# An antibody Fv against a leucine-rich repeat protein from Clostridium beijerinckii

The starting design was an antibody Fv directed at a leucine-rich repeat domain-containing protein from Clostridium beijerinckii. Every structure and binding effect described here was computed, and none was measured.

Target: MECIKAGEFDILKSTSGIVKFNRKVPWGPGITGIPLVIPGKIGDIEIKSIGNSGFYECEYLTDVTIPDSVTSIGNNAFGRCVSLKSIIIPDSVKSIGHDAFYACDHAVFYVKSEKTKQYLITYGISPSRIILNTK

Starting design: VH: QVQLQQSGAELVRPGTSVKMSCKAAGYPLTRKFLGWIKQRPGHGLEWIGDIFPGTGYRNYNEKFKVKATLTADTSSVTAYMQLSSLTSEDSAIYYCTRTYMGQFAYWGQGTLVTVSA VL: DIVMTQSPSSLAMSVGQKVTLSCKSSQSLSDDDDDFSNLAWYQQKPGQSPKMLVYFVSERASGVPDRFIGSGSGTDFTLTISSVQAEDLADYFCQQGWDYRRTFGAGTKLELK

Backbone model:
């Protein structure tokens, strides 16, 4: 996997468009809350999925924008992201792995369609944590 | 420069409770998982659970869910573990740890608990 | 829970010898597109707290001598000490952080002849 900067995050990208957090960050980072905008494309590679456990235990992550190129979010992808306040889920997401948002108790999910809202409800996200923005 | 300073040894009787402390220095207590590990002589290491003081999130090993209660006081930069209904099986050294990505980067010096009939 | 199995349980070695410690997990600690696993090795000297030697399978912690070499993937992991020193007398534990229910191996005791 190739190491790429995404703002202040080091991420890993596969040739097939899978992204994960680069887990080789220094010992015990005291990182304050940092937003992440995942790019839709890096070089010639379109970003298609968030890898299994991709951002697992990224305790400093506060906000995530998932690009419209992403169709799947892996198992445990944001598990134990305990500081996550907001995540933007595009309509392109067609599958979400189990426990992808485990222990993300404060996260608000922003979606652009009623279909995606209903999908998240069926997946198990409380309606009170889902904000529909049709703009 | 991360330091975890634990409270001193405890000699306690069966059926009582004990509360031990772990004072954090060199990092913001609210920004990291703080874990607890049990070590009995000859029995290796067992993870008890962890706490994220900034949100109050707590998670326990099922074996310890009734036995242990994890709390934190962010104003004093101190985490606590209370063990209830003590038995001889609870005699052990208990470590607090700072967890990073599921791995225990820093360890306190340990608190010895001896449950004496 | 993920069971971590270490071997040997104890080992006696002379200074300067190469030592290889084994740790096996009951299930894979990685996925198909990533060699990183949340597997760590700890050293515990007599009367001391554990100290992390290696994290993410092969990354040495700060201040750890380069004679400590972690490797492995999937379910099979090793810690190699390329040339054992007298100060390496200790217990060595592996630990998985793949699942939130962290588990440790039973340990390997390294003794000097």
């Amino acid at each position: 996997m190739e190491c790429i900067k995404a703002g202040e995050f080091d991420i890993l990208k596969s040739t097939s468009g899978i992204v994960k957090f680069n887990r080789k960050v220094p010992w015990g980072p005291g990182i304050t809350g940092i937003p992440l905008v995942i790019p839709g494309k890096i070089g010639d590679i379109e970003i298609k999925s968030i890898g299994n456990s991709g951002f697992y235990e990224c305790e400093y992550l506060t906000d995530v924008t998932i690009p419209d190129s992403v169709t799947s979010i892996g198992n445990n992808a944001f598990g134990r992201c305990v500081s996550l306040k907001s995540i933007i889920i595009p309509d392109s997401v067609k599958s979400i792995g189990h426990d992808a948002f485990y222990a993300c108790d404060h996260a608000v999910f922003y979606v652009k369609s009623e279909k995606t809202k209903q999908y998240l409800i069926t997946y198990g996200i409380s309606p009170s944590r889902i904000i529909l923005n049709t703009k | 420069q991360v330091q975890l300073q634990q409270s001193g040894a405890e000699l306690v009787r069966p059926g009582t409770s004990v509360k031990m402390s772990c004072k954090a220095a060199g990092y913001p207590l609210t920004r990291k998982f703080l874990g607890w590990i049990k070590q009995r002589p000859g029995h290796g290491l067992e993870w008890i659970g962890d706490i994220f003081p900034g949100t109050g999130y707590r998670n326990y090993n099922e074996k310890f869910k009734v036995k242990a209660t994890l709390t934190a006081d962010t104003s004093s930069v101190t985490a606590y573990m209370q063990l209830s209904s003590l038995t001889s099986e609870d005699s052990a050294i208990y470590y607090c740890t700072r967890t990073y990505m599921g791995q225990f980067a820093y360890w306190g010096q340990g608190t010895l608990v001896t449950v004496s009939a | 829970d993920i069971v971590m199995t270490q071997s040997p349980s104890s080992l006696a070695m002379s200074v300067g010898q190469k030592v290889t410690l084994s740790c096996k997990s009951s299930q894979s600690l990685s996925d198909d597109d990533d060699d990183f696993s949340n597997l760590a090795w700890y050293q515990q000297k007599p009367g001391q707290s554990p100290k992390m030697l290696v994290y993410f399978v092969s990354e040495r912690a700060s201040g750890v001598p380069d004679r400590f070499i972690g490797s492995g993937s999937g379910t099979d992991f090793t810690l190699t000490i390329s040339s054992v020193q007298a100060e390496d007398l200790a217990d060595y534990f592996c630990q998985q952080g793949w699942d939130y229910r962290r588990t440790f191996g039973a340990g390997t005791k390294l003794e000097l002849k």

Residues are numbered sequentially along each chain. The Fv sat mainly against target loops. Heavy-chain Lys32 and Asp50 formed salt bridges with target Glu59 and Arg80, while heavy-chain Phe33 and Phe52 covered target Val82. Light-chain Asp31 and Asp34 paired with target Lys20, and light-chain Arg102 with target Glu57. Each step altered the template, the best design up to that point.

Step 1. Heavy-chain F52H + light-chain D33Q replaced a CDR-H2 phenylalanine lying against target Glu59 and Val82 and a CDR-L1 aspartate grazing target Ile18 and Lys20. The variant was predicted to be on par with the template and was not kept. His52 retained only Val82, while Gln33 met Ile18 and hydrogen-bonded to the target Asn52 backbone, so loss and gain may have balanced.

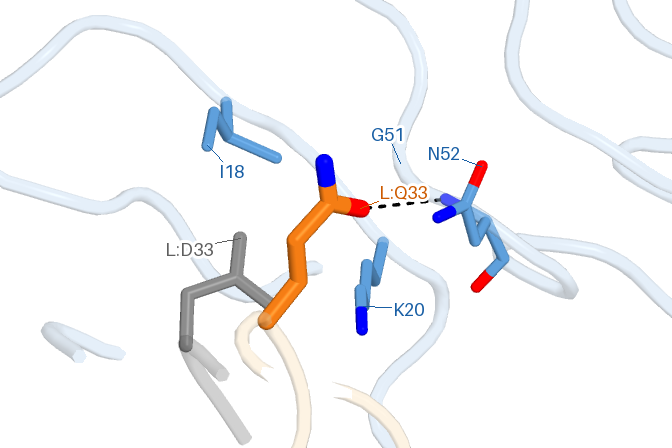
Light-chain D33Q near target Ile18, Lys20 and Asn52, with the old side chain gray, the new orange and target residues blue. These views use one predicted model apiece and draw its polar contacts as dashes; the text counts only contacts that most of the models share.

Step 2. Heavy-chain Y57L + Y100G removed a CDR-H2 tyrosine that hydrogen-bonded to target Tyr102 and touched Ala103, and a CDR-H3 tyrosine brushing target Arg23, Val25 and Pro26. With these changes, the model suggested, the binder might well bind less avidly, and the template stood. No reliable placement emerged. Leucine cannot replace the hydroxyl and glycine may have loosened its loop, but neither effect was isolated.

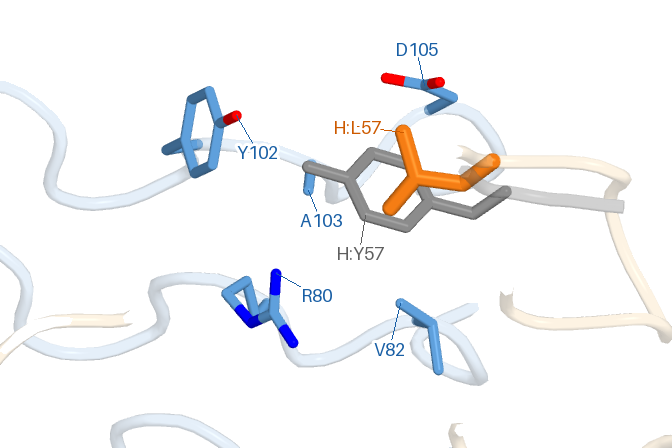
Heavy-chain Y57L near target Val82, Tyr102 and Ala103.

Step 3. Light-chain D33F + F56W altered the aspartate near target Ile18 and a CDR-L2 phenylalanine resting on target Arg23 and Lys24. The pair was affinity-neutral in the model and was set aside. Phe33 reached target Ile18 and Asn52, while Trp56 kept only Arg23. The added aromatic surface apparently brought no net benefit.

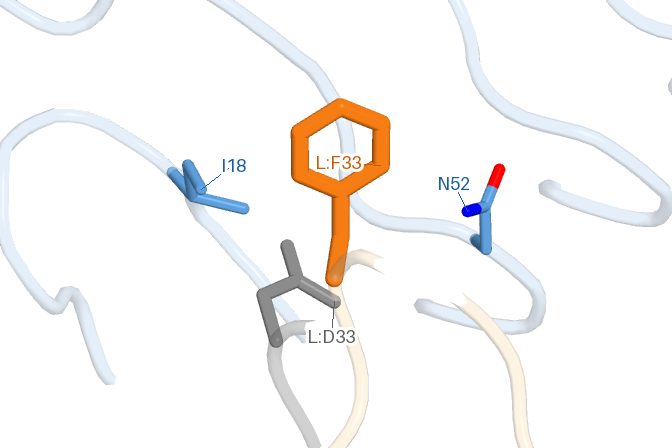
Light-chain D33F near target Ile18 and Asn52, with the old binder overlaid on the new pose.

Step 4. Light-chain Y100H replaced a CDR-L3 tyrosine that leaned on target Arg80. Given this change, the model expected improved binding, and the variant became the template. His100 lay against target Tyr56 and Tyr102 and hydrogen-bonded to Tyr56. The compact, polar ring probably suited this site by combining aromatic contact with hydrogen bonding. Elsewhere, heavy-chain Met101 gained a backbone hydrogen bond to target Glu57, and heavy-chain Tyr57 lost its bond to target Tyr102.

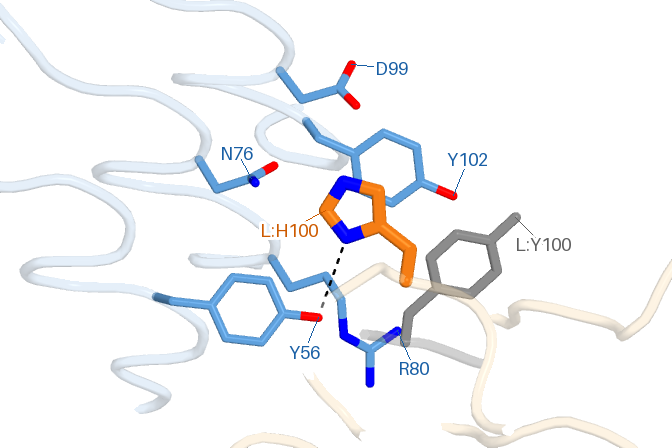
Light-chain Y100H among target Tyr56, Arg80, Asp99 and Tyr102.

Step 5. Heavy-chain D50Q neutralized the aspartate that paired with target Arg80 and lay close to the like-charged target Glu57. Following this change, the modelled complex showed severely impaired binding, and the variant was dropped. It could not be positioned with confidence. The salt bridge probably mattered much more than any repulsion from Glu57.

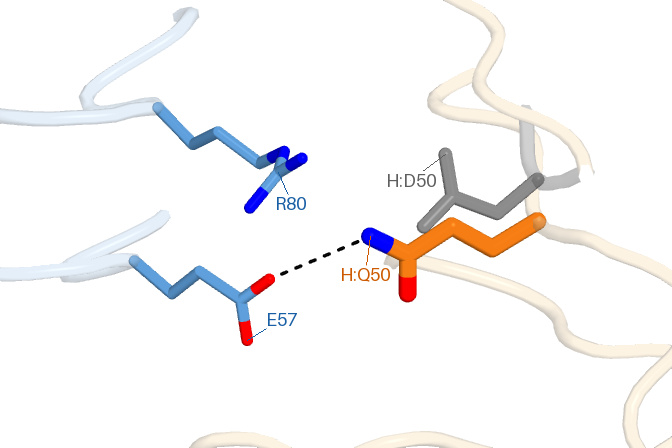
Heavy-chain D50Q near target Glu57 and Arg80.

Step 6. Heavy-chain D50Y + light-chain R102K replaced the same aspartate and a CDR-L3 arginine that hydrogen-bonded to target Tyr56 and paired with Glu57, close to Arg80. The result was predicted to be a far poorer binder and was discarded. Its pose was uncertain. Losing the carboxylate could have sufficed, as in step 5, so the lysine could not be judged.

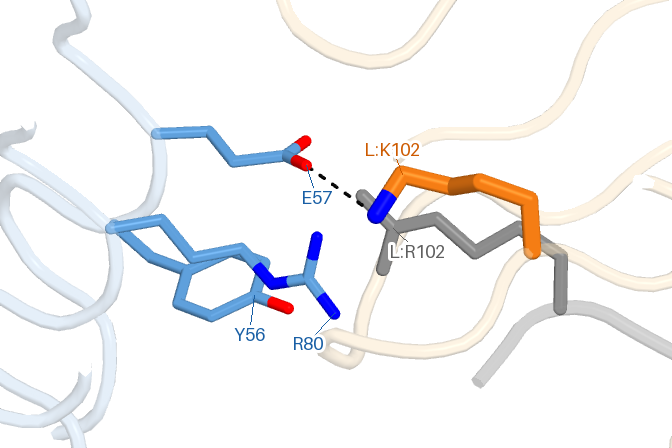
Light-chain R102K near target Tyr56, Glu57 and Arg80.

Step 7. Heavy-chain G102V added a side chain to a CDR-H3 glycine whose backbone hydrogen-bonded to target Glu57. The binder was expected to bind about as before, and the glycine stayed. Val102 touched target Tyr56 and Glu57, but the backbone bonds from heavy-chain positions 101 and 102 to Glu57 disappeared, as did the bond from light-chain Arg102 to Tyr56. New packing seemingly offset lost hydrogen bonds.

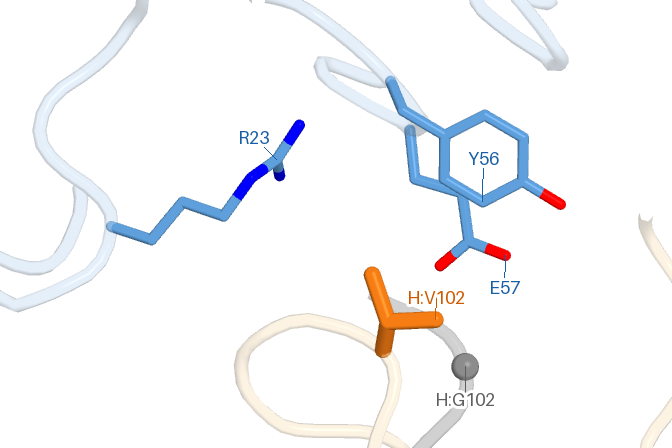
Heavy-chain G102V near target Arg23, Tyr56 and Glu57.

Step 8. Light-chain F36L + F56Y exchanged phenylalanines in CDR-L1 and CDR-L2, both lying against target Arg23. The pair was computed to be affinity-neutral and was not adopted. Both replacements kept that contact, and Leu36 also reached target Lys24, which light-chain Glu59 ceased to touch. This patch appeared to tolerate different nonpolar shapes.

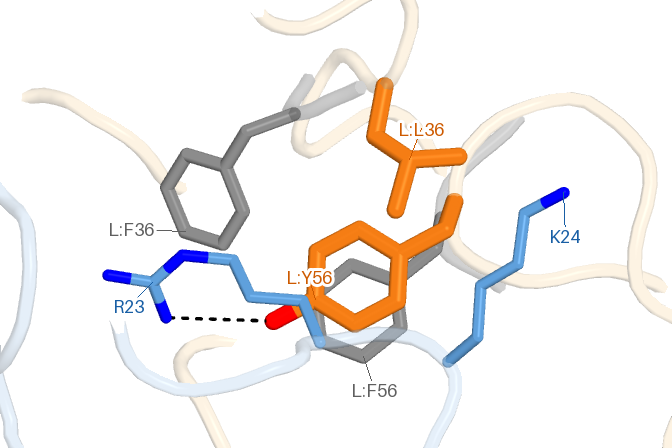
Light-chain F36L + F56Y near target Arg23 and Lys24, with the old binder overlaid on the new pose.

Step 9. Heavy-chain K32A + F33W changed a CDR-H1 lysine then hydrogen-bonded to target Tyr60 and a phenylalanine spanning target Glu57, Glu59, Arg80 and Val82. The model expected diminished binding, so the template was retained. Ala32 only skimmed Glu59, and Trp33 held only Arg80 and Val82. The lost polar contact, a poorer ring fit, or both could have been responsible.

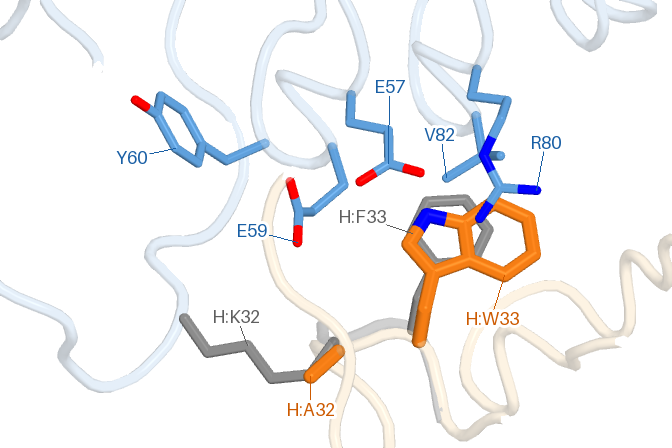
Heavy-chain K32A + F33W near target Glu57, Glu59, Tyr60, Arg80 and Val82.

Step 10. Light-chain D31N + G97V altered a CDR-L1 aspartate, by then against target Asn52, and a CDR-L3 glycine at the fringe of target Tyr56. The complex showed essentially unchanged predicted binding, and neither change was kept. Both new residues made the same contacts as the old, suggesting that the charge at position 31 was dispensable. Light-chain His100 gained a hydrogen bond to target Asp99, while light-chain Arg102 lost its bond to Tyr56.

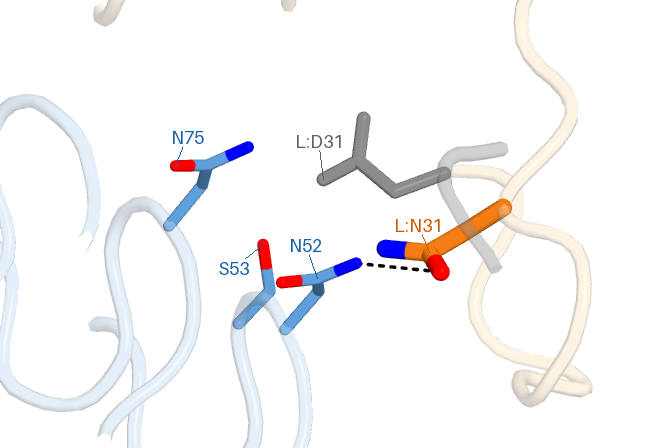
Light-chain D31N near target Asn52, Ser53 and Asn75.

Step 11. Heavy-chain P28L + light-chain D99W replaced a CDR-H1 proline without steady target contact and a CDR-L3 aspartate grazing target Tyr56. The variant was predicted to match the template and was left behind. Leu28 found no lasting partner. Trp99 met target Asn75, Asn76 and His98 and made a backbone hydrogen bond to Tyr56, but light-chain His100 lost its hold on that tyrosine, perhaps cancelling the gain.

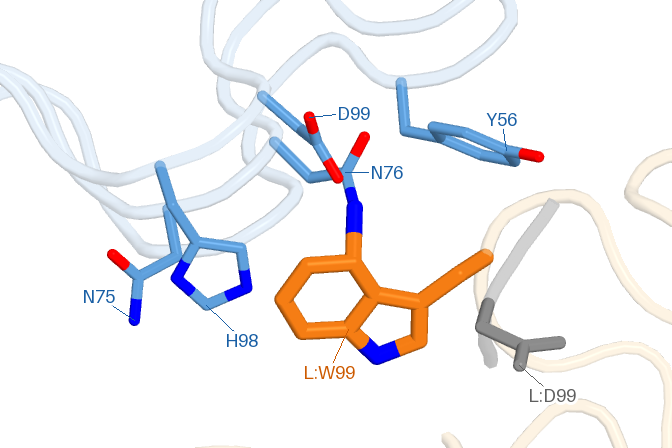
Light-chain D99W near target Tyr56, Asn75, Asn76 and His98.

Step 12. Heavy-chain F33W + Y100F enlarged the ring spanning target Glu57, Glu59, Arg80 and Val82, and removed the hydroxyl from a tyrosine that now touched target Trp27 and hydrogen-bonded to the target Arg23 backbone. The binder was expected to bind less avidly, and the pair was rejected. Trp33 again missed Glu57, while Phe100 touched only target Pro26. Either loss could have contributed.

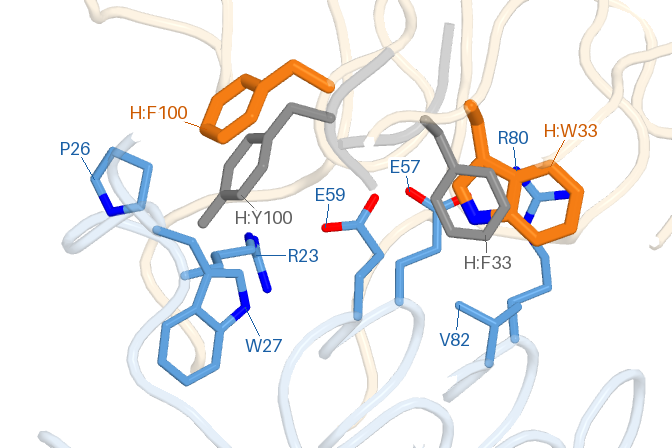
Heavy-chain F33W + Y100F near target Arg23, Pro26, Trp27, Glu57 and Arg80.

Step 13. Heavy-chain R31H + light-chain D31W replaced a CDR-H1 arginine against target Thr32 and the aspartate against target Asn52. The pair was affinity-enhancing in the model and gave the new template. His31 kept the Thr32 contact. Trp31 spread across target Asn52 and Asn75 and hydrogen-bonded to Ser53, while light-chain Asp33 gained hydrogen bonds to target Lys20 and Asn52. The broad indole plausibly settled CDR-L1 onto this polar surface, although neither change was tested alone.

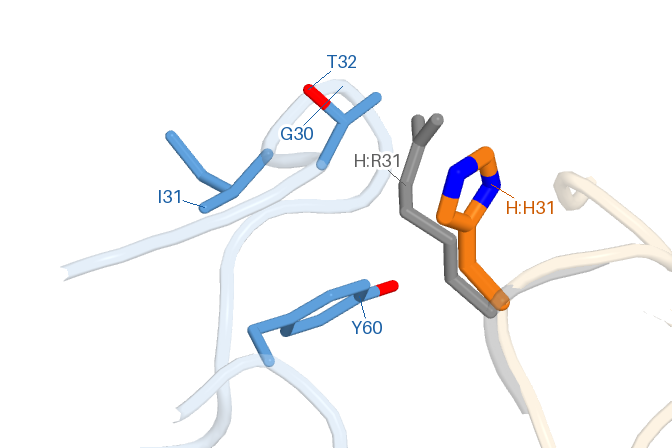
Heavy-chain R31H near target Gly30, Ile31 and Thr32.

Step 14. Heavy-chain Y57H + light-chain F36Y altered a tyrosine over target Val82 and Ala103 and the phenylalanine against target Arg23. The model expected diminished binding, and the template stood. His57 kept its partners, and Tyr36 added target Leu12 and Lys24. However, light-chain Trp31 lost its bond to target Ser53, and light-chain Asp33 lost bonds to target Lys20 and the Asn52 backbone. A shift in CDR-L1 may have outweighed the extra contact.

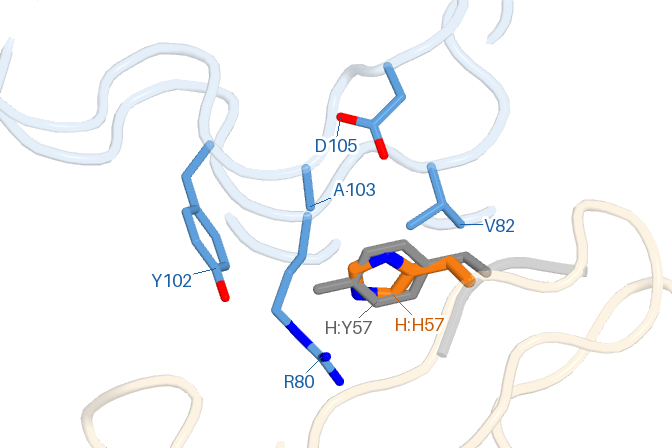
Heavy-chain Y57H near target Val82, Tyr102 and Ala103.

Step 15. Heavy-chain G102L + light-chain N38K replaced the glycine, now only skirting target Glu57, and a CDR-L1 asparagine hydrogen-bonded to target Arg23. The modelled complex showed improved binding, and both changes were carried forward. Leu102 lay against target Tyr56 and Arg80, while Lys38 and heavy-chain Met101 also met Tyr56. Fuller enclosure of that ring probably outweighed the hydrogen bonds lost by heavy-chain Phe33 and Tyr100. Valine had been neutral at position 102, so leucine's longer reach, the lysine, or both may have mattered.

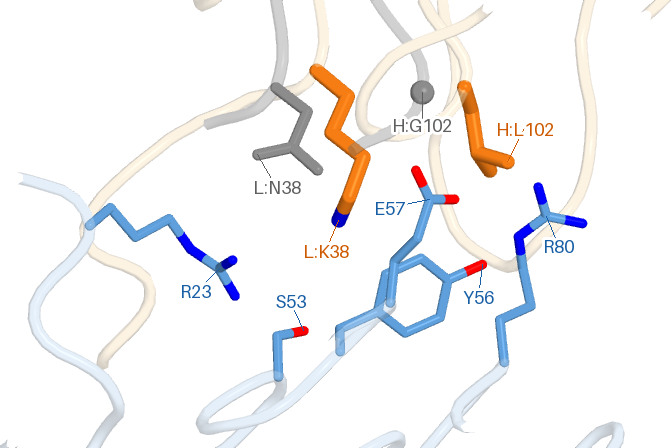
Heavy-chain G102L + light-chain N38K near target Arg23, Tyr56, Glu57 and Arg80.

The best design overall came from step 15 and carried heavy-chain R31H + G102L and light-chain D31W + N38K + Y100H. It was predicted, with a confidently modelled interface, to bind far better than the starting design.

Final design: VH: QVQLQQSGAELVRPGTSVKMSCKAAGYPLTHKFLGWIKQRPGHGLEWIGDIFPGTGYRNYNEKFKVKATLTADTSSVTAYMQLSSLTSEDSAIYYCTRTYMLQFAYWGQGTLVTVSA VL: DIVMTQSPSSLAMSVGQKVTLSCKSSQSLSWDDDDFSKLAWYQQKPGQSPKMLVYFVSERASGVPDRFIGSGSGTDFTLTISSVQAEDLADYFCQQGWDHRRTFGAGTKLELK

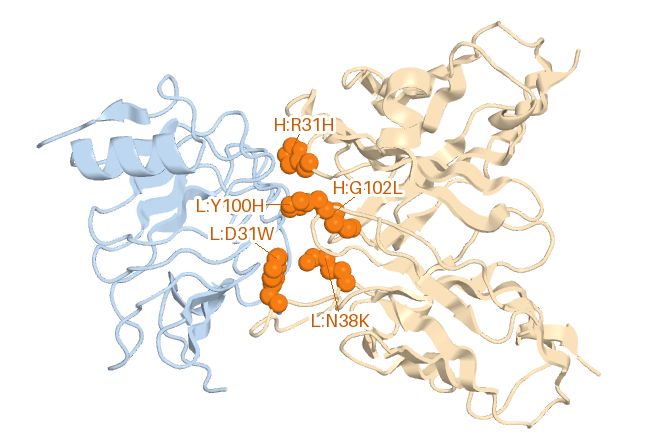
The final complex, with the target pale blue, the binder pale orange and side chains differing from the start as orange spheres.

For this target, the predictions favored a carboxylate at heavy-chain position 50 facing target Arg80, and a small polar ring at light-chain position 100 against target Tyr56 and Tyr102. On evidence from paired changes, they also favored tryptophan at light-chain position 31 over target Asn52 and Asn75, and long side chains around target Tyr56 from heavy-chain Leu102 and light-chain Lys38.

The predictions argued most strongly against neutralizing heavy-chain Asp50. More tentatively, they favored preserving heavy-chain Lys32 beside target Glu59, phenylalanine rather than tryptophan at heavy-chain position 33, and heavy-chain Tyr57 and Tyr100. Added bulk brought no predicted advantage where existing contacts were lost in exchange, as when light-chain Trp99 accompanied the loss of light-chain His100's hold on target Tyr56.